User: The target is signal peptidase I from Pseudonocardia, possibly just one domain of it: MLADPQSARTRLVGRLLRIIRVQGDSMVPALHDGDRLLAVRPGPWRPLRPGVIVVGRVPAVAGGDGSALFIKRVLALPGEIARVPLDRLSAVQRSNDYRFGATIDGPDATWPVPAGHVFVKGDARDSADSVSWGAIPRGDLVGVVVARLPSS
The starting binder is a nanobody: QWQLVESGGGLVQAGGSLRLSCTASGFTVSDLLMGWYRQTAGNEREWVAFIFNGGVTDYADSVEGRFTISRDNAKNTVYLQMNSLKPEDTAVYYCAATDLSSPPAIGEGYWGQGTPVTVSS

Co-folded model of the target and the binder:
């Protein structure tokens, strides 16, 4: 059974800014269910790089309907090789039937990242992300996380 | 060590104006995402305005057209010019800075102590 690919809800709060509410546990321990975040839409004011957290539209292959959103960490950018040690994958992700397009390179699974795409992965072992979806078109990103908001 | 100090709050009649200031020490405001938030009793702190390190600004819908965020790099200070004030703008106003330069990209940033604003009818 695939993990729920939707991991965020969003509300636009300015021309560039959205409030993000985290859903589920795919980003533990960095983010927890119910965390509120501020994200800026992609642009030159916040360039993408490995390690940033992004919000994007869940791809159709994962059941996305155009409105479902994920929140995940960028692992690799266009022209890079995404690399994940096999012992950091969940049992489901280590299954050959579940890994999308990986090449095994010693202890690692690797994916080349095509032009115009990013490879995203949840921090939790049990996450629906690019391991099973493939790399995400950059045009499907709706936000780059810039801050965690205080709880009420 | 980072420090933010807000000032400029007070009591003002509806339709009036105030300028809030936020002076930073321990870091340079032009390198960070700087913003203003406000909080009323019993409610969550709400975002008001941001200024990005490249100078681009954004505002909450409730203040668009009335409030202006700006930055004076020589004074290491961010301002919020609040015009056409309404009683609904009554709140404690907080300045915040976020350092997003390292993974994880999420910083809590630093918050000031807050400066109260009361808008009387």
């Amino acid at each position: 059974m695939l993990a729920d690919p939707q991991s965020a809800r969003t509300r636009l709060v300015g021309r560039l800014l959205r409030i993000i509410r985290v859903q589920g546990d795919s980003m533990v321990p960095a983010l927890h269910d119910g965390d509120r975040l501020l994200a800026v839409r992609p642009g030159p004011w916040r360039p993408l790089r490995p390690g940033v957290i992004v919000v994007g539209r869940v791809p159709a292959v994962a059941g996305g309907d155009g409105s479902a959103l994920f929140i995940k960490r960028v692992l690799a950018l266009p022209g890079e090789i995404a690399r994940v040690p096999l012992d950091r994958l969940s049992a489901v992700q280590r299954s050959n039937d579940y890994r999308f397009g990986a090449t095994i390179d010693g202890p690692d699974a690797t994916w080349p990242v095509p032009a115009g795409h990013v490879f995203v992965k949840g921090d939790a072992r049990d996450s629906a992300d690019s391991v099973s979806w493939g790399a995400i078109p950059r045009g499907d990103l709706v936000g780059v996380v810039v801050a965690r908001l205080p709880s009420s | 060590q980072w420090q933010l100090v807000e000032s400029g709050g007070g009591l003002v009649q509806a339709g009036g104006s105030l300028r809030l200031s936020c002076t930073a020490s321990g870091f340079t405001v032009s390198d960070l995402l700087m913003g203003w938030y406000r909080q009323t009793a019993g409610n969550e702190r709400e975002w008001v305005a941001f200024i990005f390190n490249g100078g681009v600004t954004d505002y909450a819908d409730s203040v668009e057209g009335r409030f202006t965020i700006s930055r004076d790099n020589a004074k290491n200070t961010v301002y919020l010019q609040m015009n056409s004030l309404k009683p609904e703008d009554t709140a404690v106003y907080y300045c915040a800075a976020t350092d997003l330069s390292s993974p994880p990209a999420i910083g809590e940033g630093y918050w000031g102590q807050g400066t109260p604003v009361t808008v009387s009818s």
Where do they meet?

Advisor: The site combines hydrophobic strand residues, including target Leu17, Leu38, Ile53, Val146 and Ala147, with arginine-rich loops. Numbering runs sequentially along each chain, without an antibody scheme. In the binder's CDR2, Phe50 and Phe52 cover hydrophobic side chains, while Asp58 hydrogen-bonds to the target backbone from Arg15 to Leu17. CDR3 sets Leu100 against target Val146 and Ile106 against target Leu31 and Ile53, and framework residues extend the interface. All structures and binding changes here are computed, and none is confirmed by measurement.

User: Call the best design so far the reference, with each step made from it and compared with it. What does Phe50Lys do?

Advisor: Predicted binding is far weaker. Phe50 rests on target Leu17 and Leu38, whereas the lysine variant cannot be placed reliably. Trading an aromatic ring for a charge beside two leucines is probably costly. The starting design remains the reference.

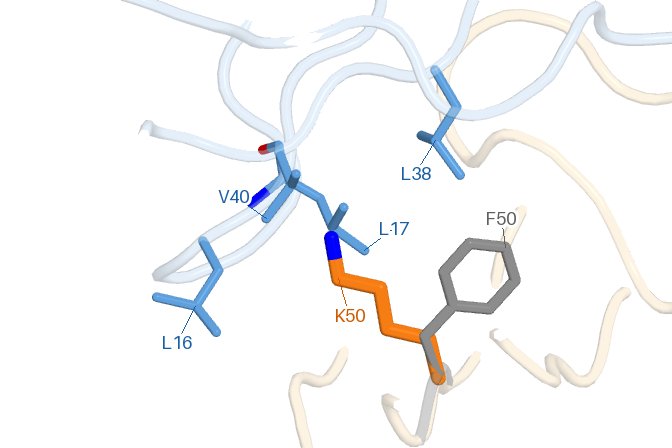
Phe50Lys is overlaid on the earlier pose, with the old side chain gray, the new one orange, and target Leu16, Leu17, Leu38 and Val40 blue. These views use one predicted model apiece and draw its polar contacts as dashes; the text follows the consensus of the predictions, so the two can differ.

User: What about Leu33Met + Pro104Arg?

Advisor: The pair is favored by the calculation and becomes the reference. In CDR1, Met33 keeps leucine's contact with target Val146. In CDR3, Pro104 only grazes target Arg73, and Arg104 brings a like charge close to it. That would normally repel, so these contacts do not explain the gain, and neither replacement can take the credit alone.

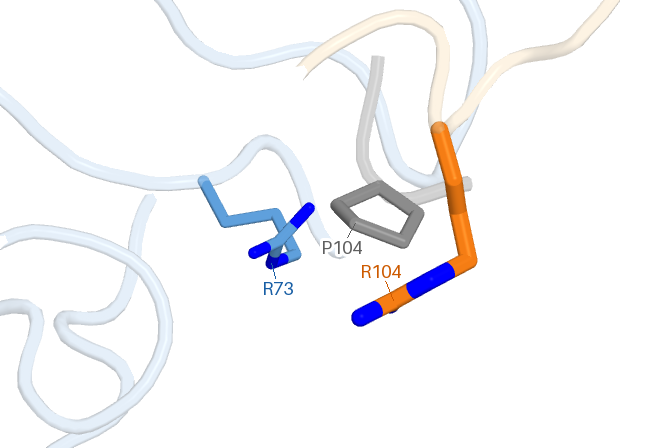
Pro104Arg is shown beside target Arg73.

User: How does Pro103Asp + Ala105Pro fare?

Advisor: It is predicted to bind worse and is dropped. Pro103 lies against target Arg49 and Gly51 and makes a backbone hydrogen bond to target Arg46, which Ala105 brushes. Neither new residue holds a steady contact, so even beside arginines, an added acid need not find a partner.

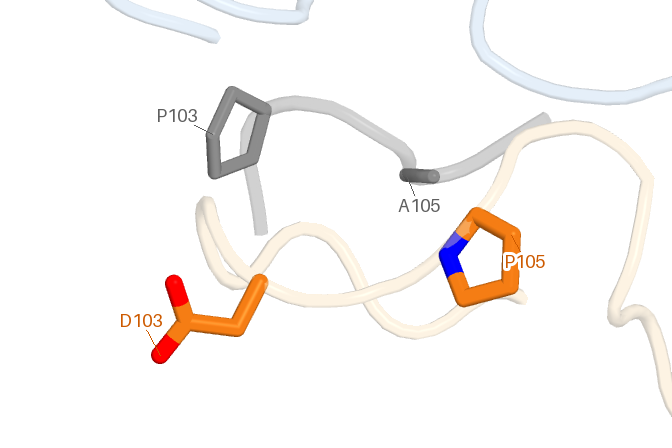
Pro103Asp + Ala105Pro is shown with the old binder laid onto the new pose and no target residue close enough to draw.

User: And Arg104Pro + Gly107Asn?

Advisor: This variant is inferior by the score, so Arg104 and Gly107 stay. Proline removes the like charge near target Arg73 and meets target Ile53, while Asn107, like glycine, scarcely reaches the target around Arg148. Elsewhere, binder Asp58 loses its hydrogen bond to the backbone of target Leu17. Either replacement could be responsible.

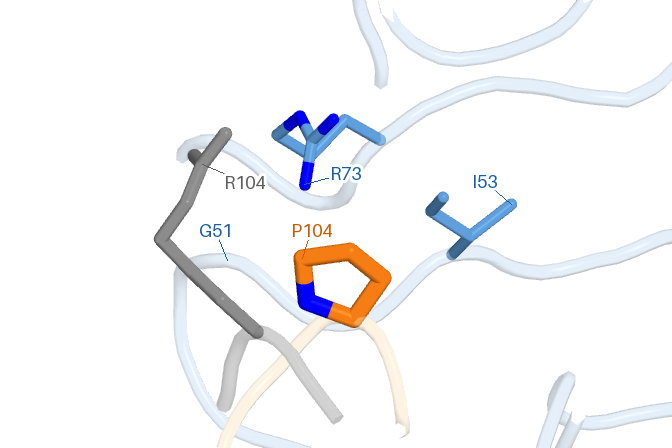
Arg104Pro is shown with target Gly51, Ile53 and Arg73.

User: What happens with Asn53Pro?

Advisor: Predicted binding is about the same, and the reference stands. Neither residue at this CDR2 position engages the target consistently, which may be why the change matters little.

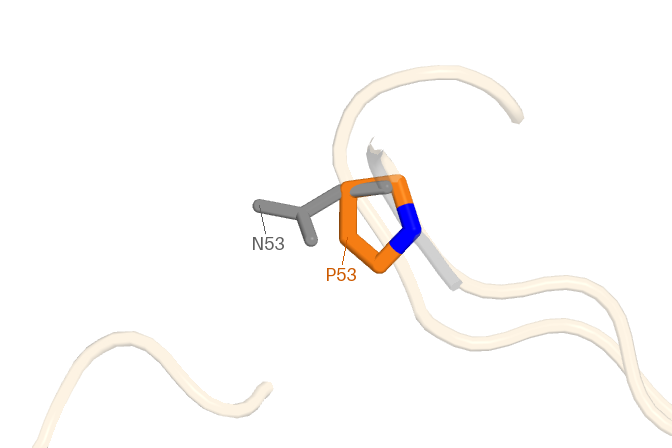
Asn53Pro is shown with no target residue near enough to draw.

User: What does Thr98Leu do?

Advisor: It is predicted to bind better and is carried forward. In CDR3, Thr98 only skims target Val146 and Ala147, while the larger, nonpolar leucine settles against Val146. The pose also shifts: binder Met33 moves from target Val146 to Leu17, and binder Glu44 loses a salt bridge to target Arg21. The gain could reflect the local packing or this wider rearrangement.

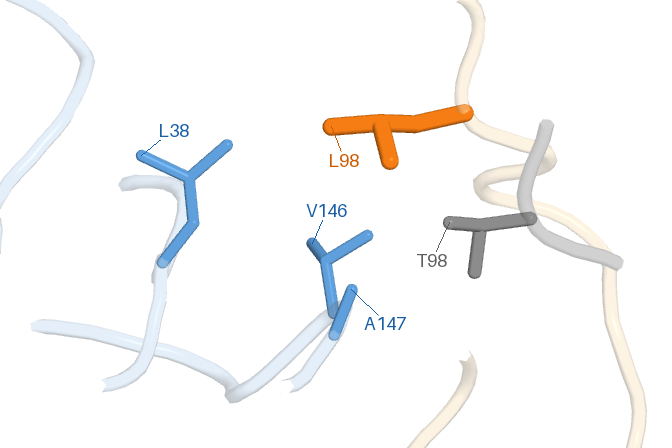
Thr98Leu is shown with target Leu38, Val146 and Ala147.

User: How about Pro103Tyr + Ile106Asp?

Advisor: The calculation strongly disfavors it, and it is set aside. Where Pro103 hardly reaches target Arg49, tyrosine hydrogen-bonds to it and also contacts target Val52. However, Ile106 nestles among target Leu31, Ile53, Ala147 and Arg148, and aspartate keeps only a glancing contact with Arg148. Putting a charge at that largely hydrophobic patch is the likelier cause, though this step does not isolate it.

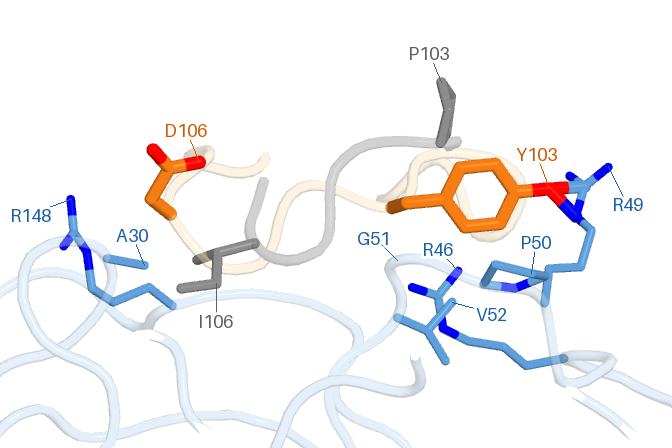
Pro103Tyr + Ile106Asp is shown near target Ala30, Arg49, Val52 and Arg148, with the old binder laid onto the new pose.

User: And Met33Leu alone?

Advisor: It is about level by the score, so Met33 stays. Both hydrophobic side chains lean on target Leu17. This hints that Arg104 matters more in the earlier Leu33Met + Pro104Arg pair, although the pose here is different.

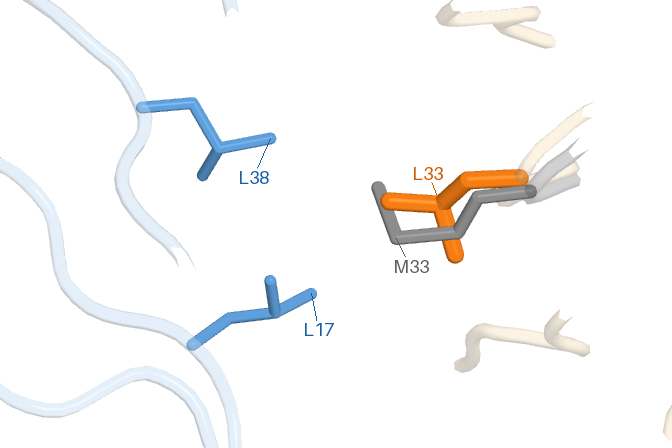
Met33Leu is shown with target Leu17 and Leu38.

User: What comes of Leu100Trp + Ala105Val?

Advisor: It is predicted to bind much worse, and neither replacement is kept. Leu100 contacts target Trp45 and Val146. Tryptophan retains Val146 and the backbone hydrogen bond to target Arg46, but lies against Arg46 in place of Trp45. Val105 loses both alanine's backbone bond to target Arg46 and its contact with target Ile53. This stretch of CDR3 may lack room for extra bulk at one or both positions.

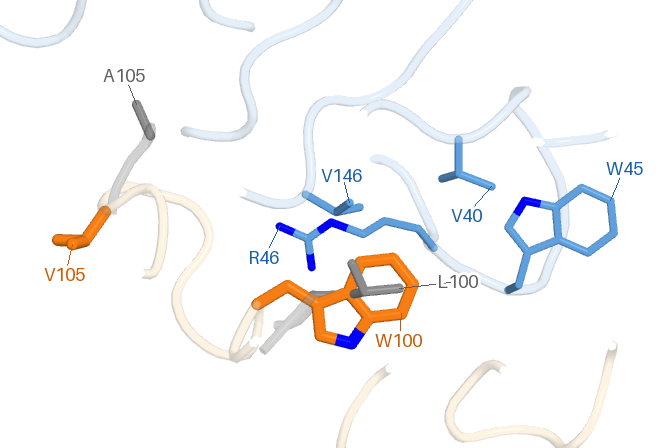
Leu100Trp + Ala105Val is shown near target Val40, Trp45, Arg46 and Val146, with the old binder laid onto the new pose.

User: What about Asn53Pro + Gly109Ile?

Advisor: Predicted binding is stronger, making this the reference. Gly109 in CDR3 has little contact with target Ala147, and isoleucine supplies a nonpolar side chain to cover it. Pro53 makes a backbone hydrogen bond to target Trp45, which asparagine only brushes. The neutral result for Asn53Pro alone points toward Ile109, but proline makes no such bond in that step, so both may contribute here.

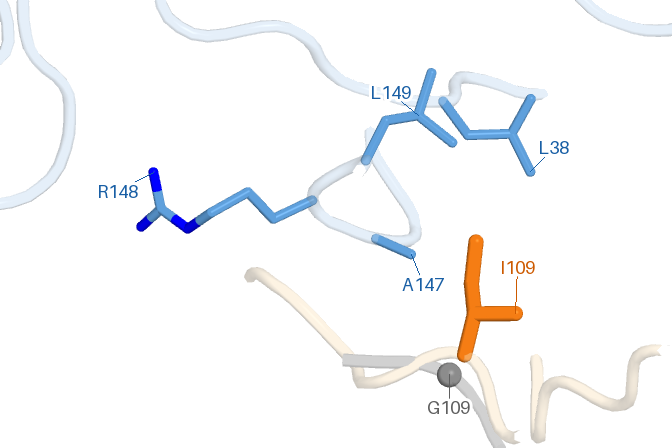
Gly109Ile is shown with target Leu38, Ala147, Arg148 and Leu149.

User: How does Met33Val + Ile106Met compare?

Advisor: It is far inferior by the score, leaving the reference unchanged. The shorter Val33 loses methionine's contact with target Leu17. Met106 keeps target Ile53, Ala147 and Arg148 but exchanges Leu31 for Val145. Lost reach at binder position 33, altered shape at 106, or both may be responsible. Staying hydrophobic is apparently not enough.

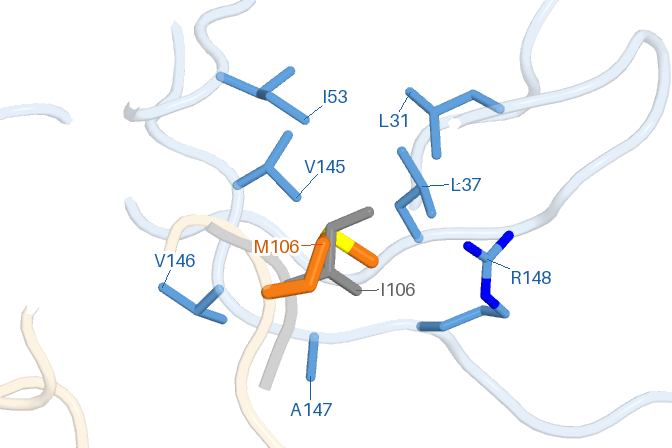
Ile106Met is shown amid target Leu31, Ile53, Val145, Ala147 and Arg148.

User: What does Leu100Asp do?

Advisor: Predicted binding is weaker, so leucine stays. Aspartate forms a salt bridge with target Arg46 but gives up the packing against target Trp45 and Val146. Binder Ser102 also loses its backbone bond to that arginine. The new charge pair seems not to repay those losses.

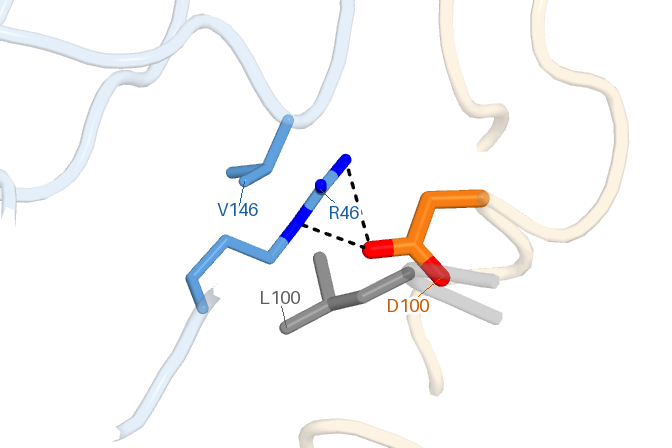
Leu100Asp is shown near target Arg46 and Val146, with the old binder laid onto the new pose.

User: And Ser102Pro?

Advisor: It is heavily disfavored by the calculation and is not kept. The backbone of Ser102 hydrogen-bonds to target Arg46 and Arg49, while proline merely grazes Arg49. Binder Leu100 also parts from target Trp45. Proline's ring restricts the backbone, probably preventing the CDR3 shape that supports these contacts.

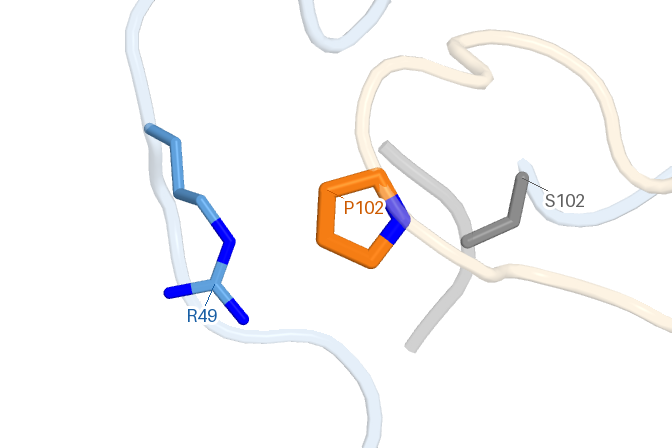
Ser102Pro is shown near target Arg49, with the old binder laid onto the new pose.

User: What happens with Leu100Gln + Ile109Gln?

Advisor: The pair is predicted to bind worse, and the reference holds. Gln100 preserves leucine's contact with target Val146 and its backbone bond to target Arg46, but loses target Trp45. Gln109 still covers target Ala147 and adds a hydrogen bond to the backbone of target Arg148. Taking polar amides out of water may cost more than that bond returns, though the two effects cannot be separated.

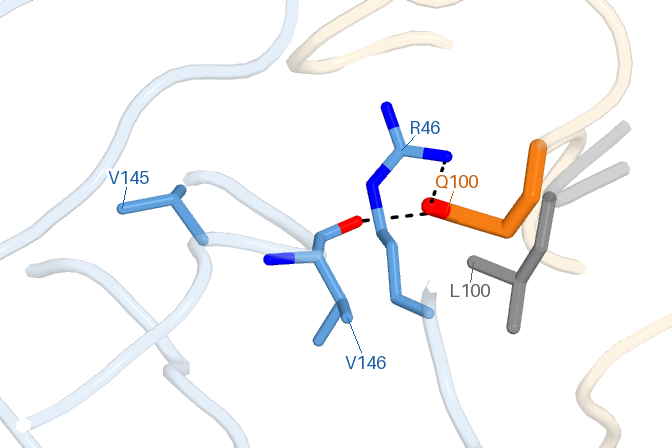
Leu100Gln is shown near target Arg46, Val145 and Val146, with the old binder laid onto the new pose.

User: What about Leu98Thr?

Advisor: It is superior by the score and becomes the reference. Leu98 sits against target Val146 and Ala147, whereas threonine only skims Val146, so local packing does not explain the gain. Elsewhere, binder Tyr37 regains target Leu149 and binder Glu44 regains its salt bridge to target Arg21, while salt bridges to target Arg15 are lost.

The opposite replacement is favored before Pro53 and Ile109 are present, so the preference appears to depend on context. Perhaps, with Ile109 covering target Ala147, a smaller residue at binder position 98 lets the framework settle better.

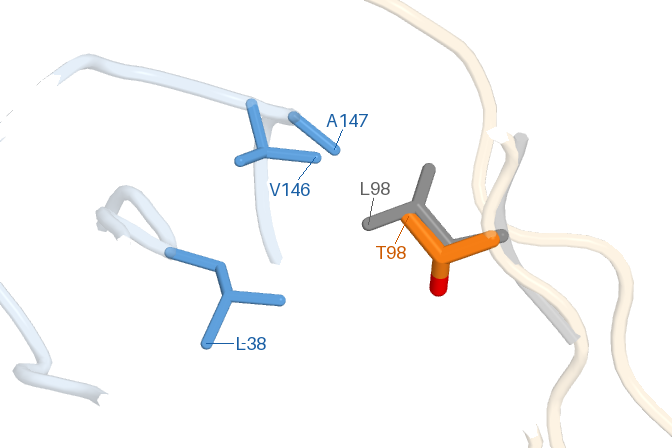
Leu98Thr is shown with target Leu38, Val146 and Ala147.

User: Which design is best overall?

Advisor: The current reference is, and it is predicted to bind far better than the start. It carries Leu33Met + Asn53Pro + Pro104Arg + Gly109Ile, with position 98 back at threonine.

Its sequence is: QWQLVESGGGLVQAGGSLRLSCTASGFTVSDLMMGWYRQTAGNEREWVAFIFPGGVTDYADSVEGRFTISRDNAKNTVYLQMNSLKPEDTAVYYCAATDLSSPRAIGEIYWGQGTPVTVSS

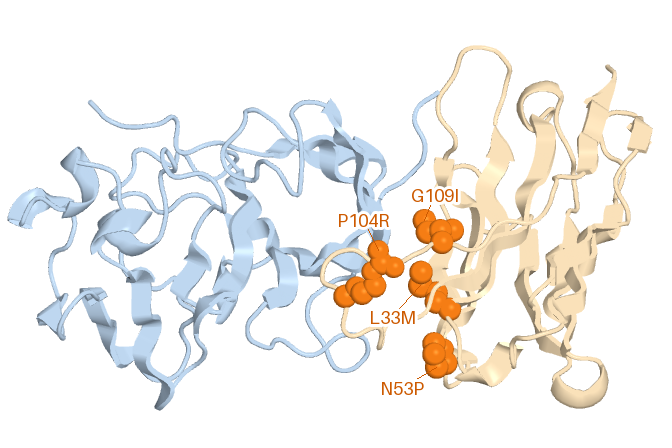
The final complex is shown with the target pale blue, the binder pale orange, and side chains that differ from the start as orange spheres.

User: What does this target want from a binder?

Advisor: The predictions favor well-fitted hydrophobic side chains over its nonpolar surface: Phe50 and either methionine or leucine at position 33 against target Leu17, Leu100 against target Trp45 and Val146, Ile106 against target Leu31 and Ile53, and probably Ile109 over target Ala147. They also favor a CDR3 whose backbone, from Ser102 to Ala105, can hydrogen-bond to target Arg46 and Arg49. Around this core, binder Phe52 and Trp47 add aromatic packing, Asp58 holds the target backbone, and framework Glu44 and Glu46 pair with target arginines, though no step tests these positions.

The calculation disfavors lysine at binder position 50, aspartate at 100 and proline at 102. Paired replacements also caution against shortening residue 33, changing Ile106, or enlarging residues 100 and 105. Despite the target's many arginines, trading hydrophobic packing for a salt bridge or hydrogen bond is not predicted to pay in these variants, and position 98 is best judged together with the rest of the design.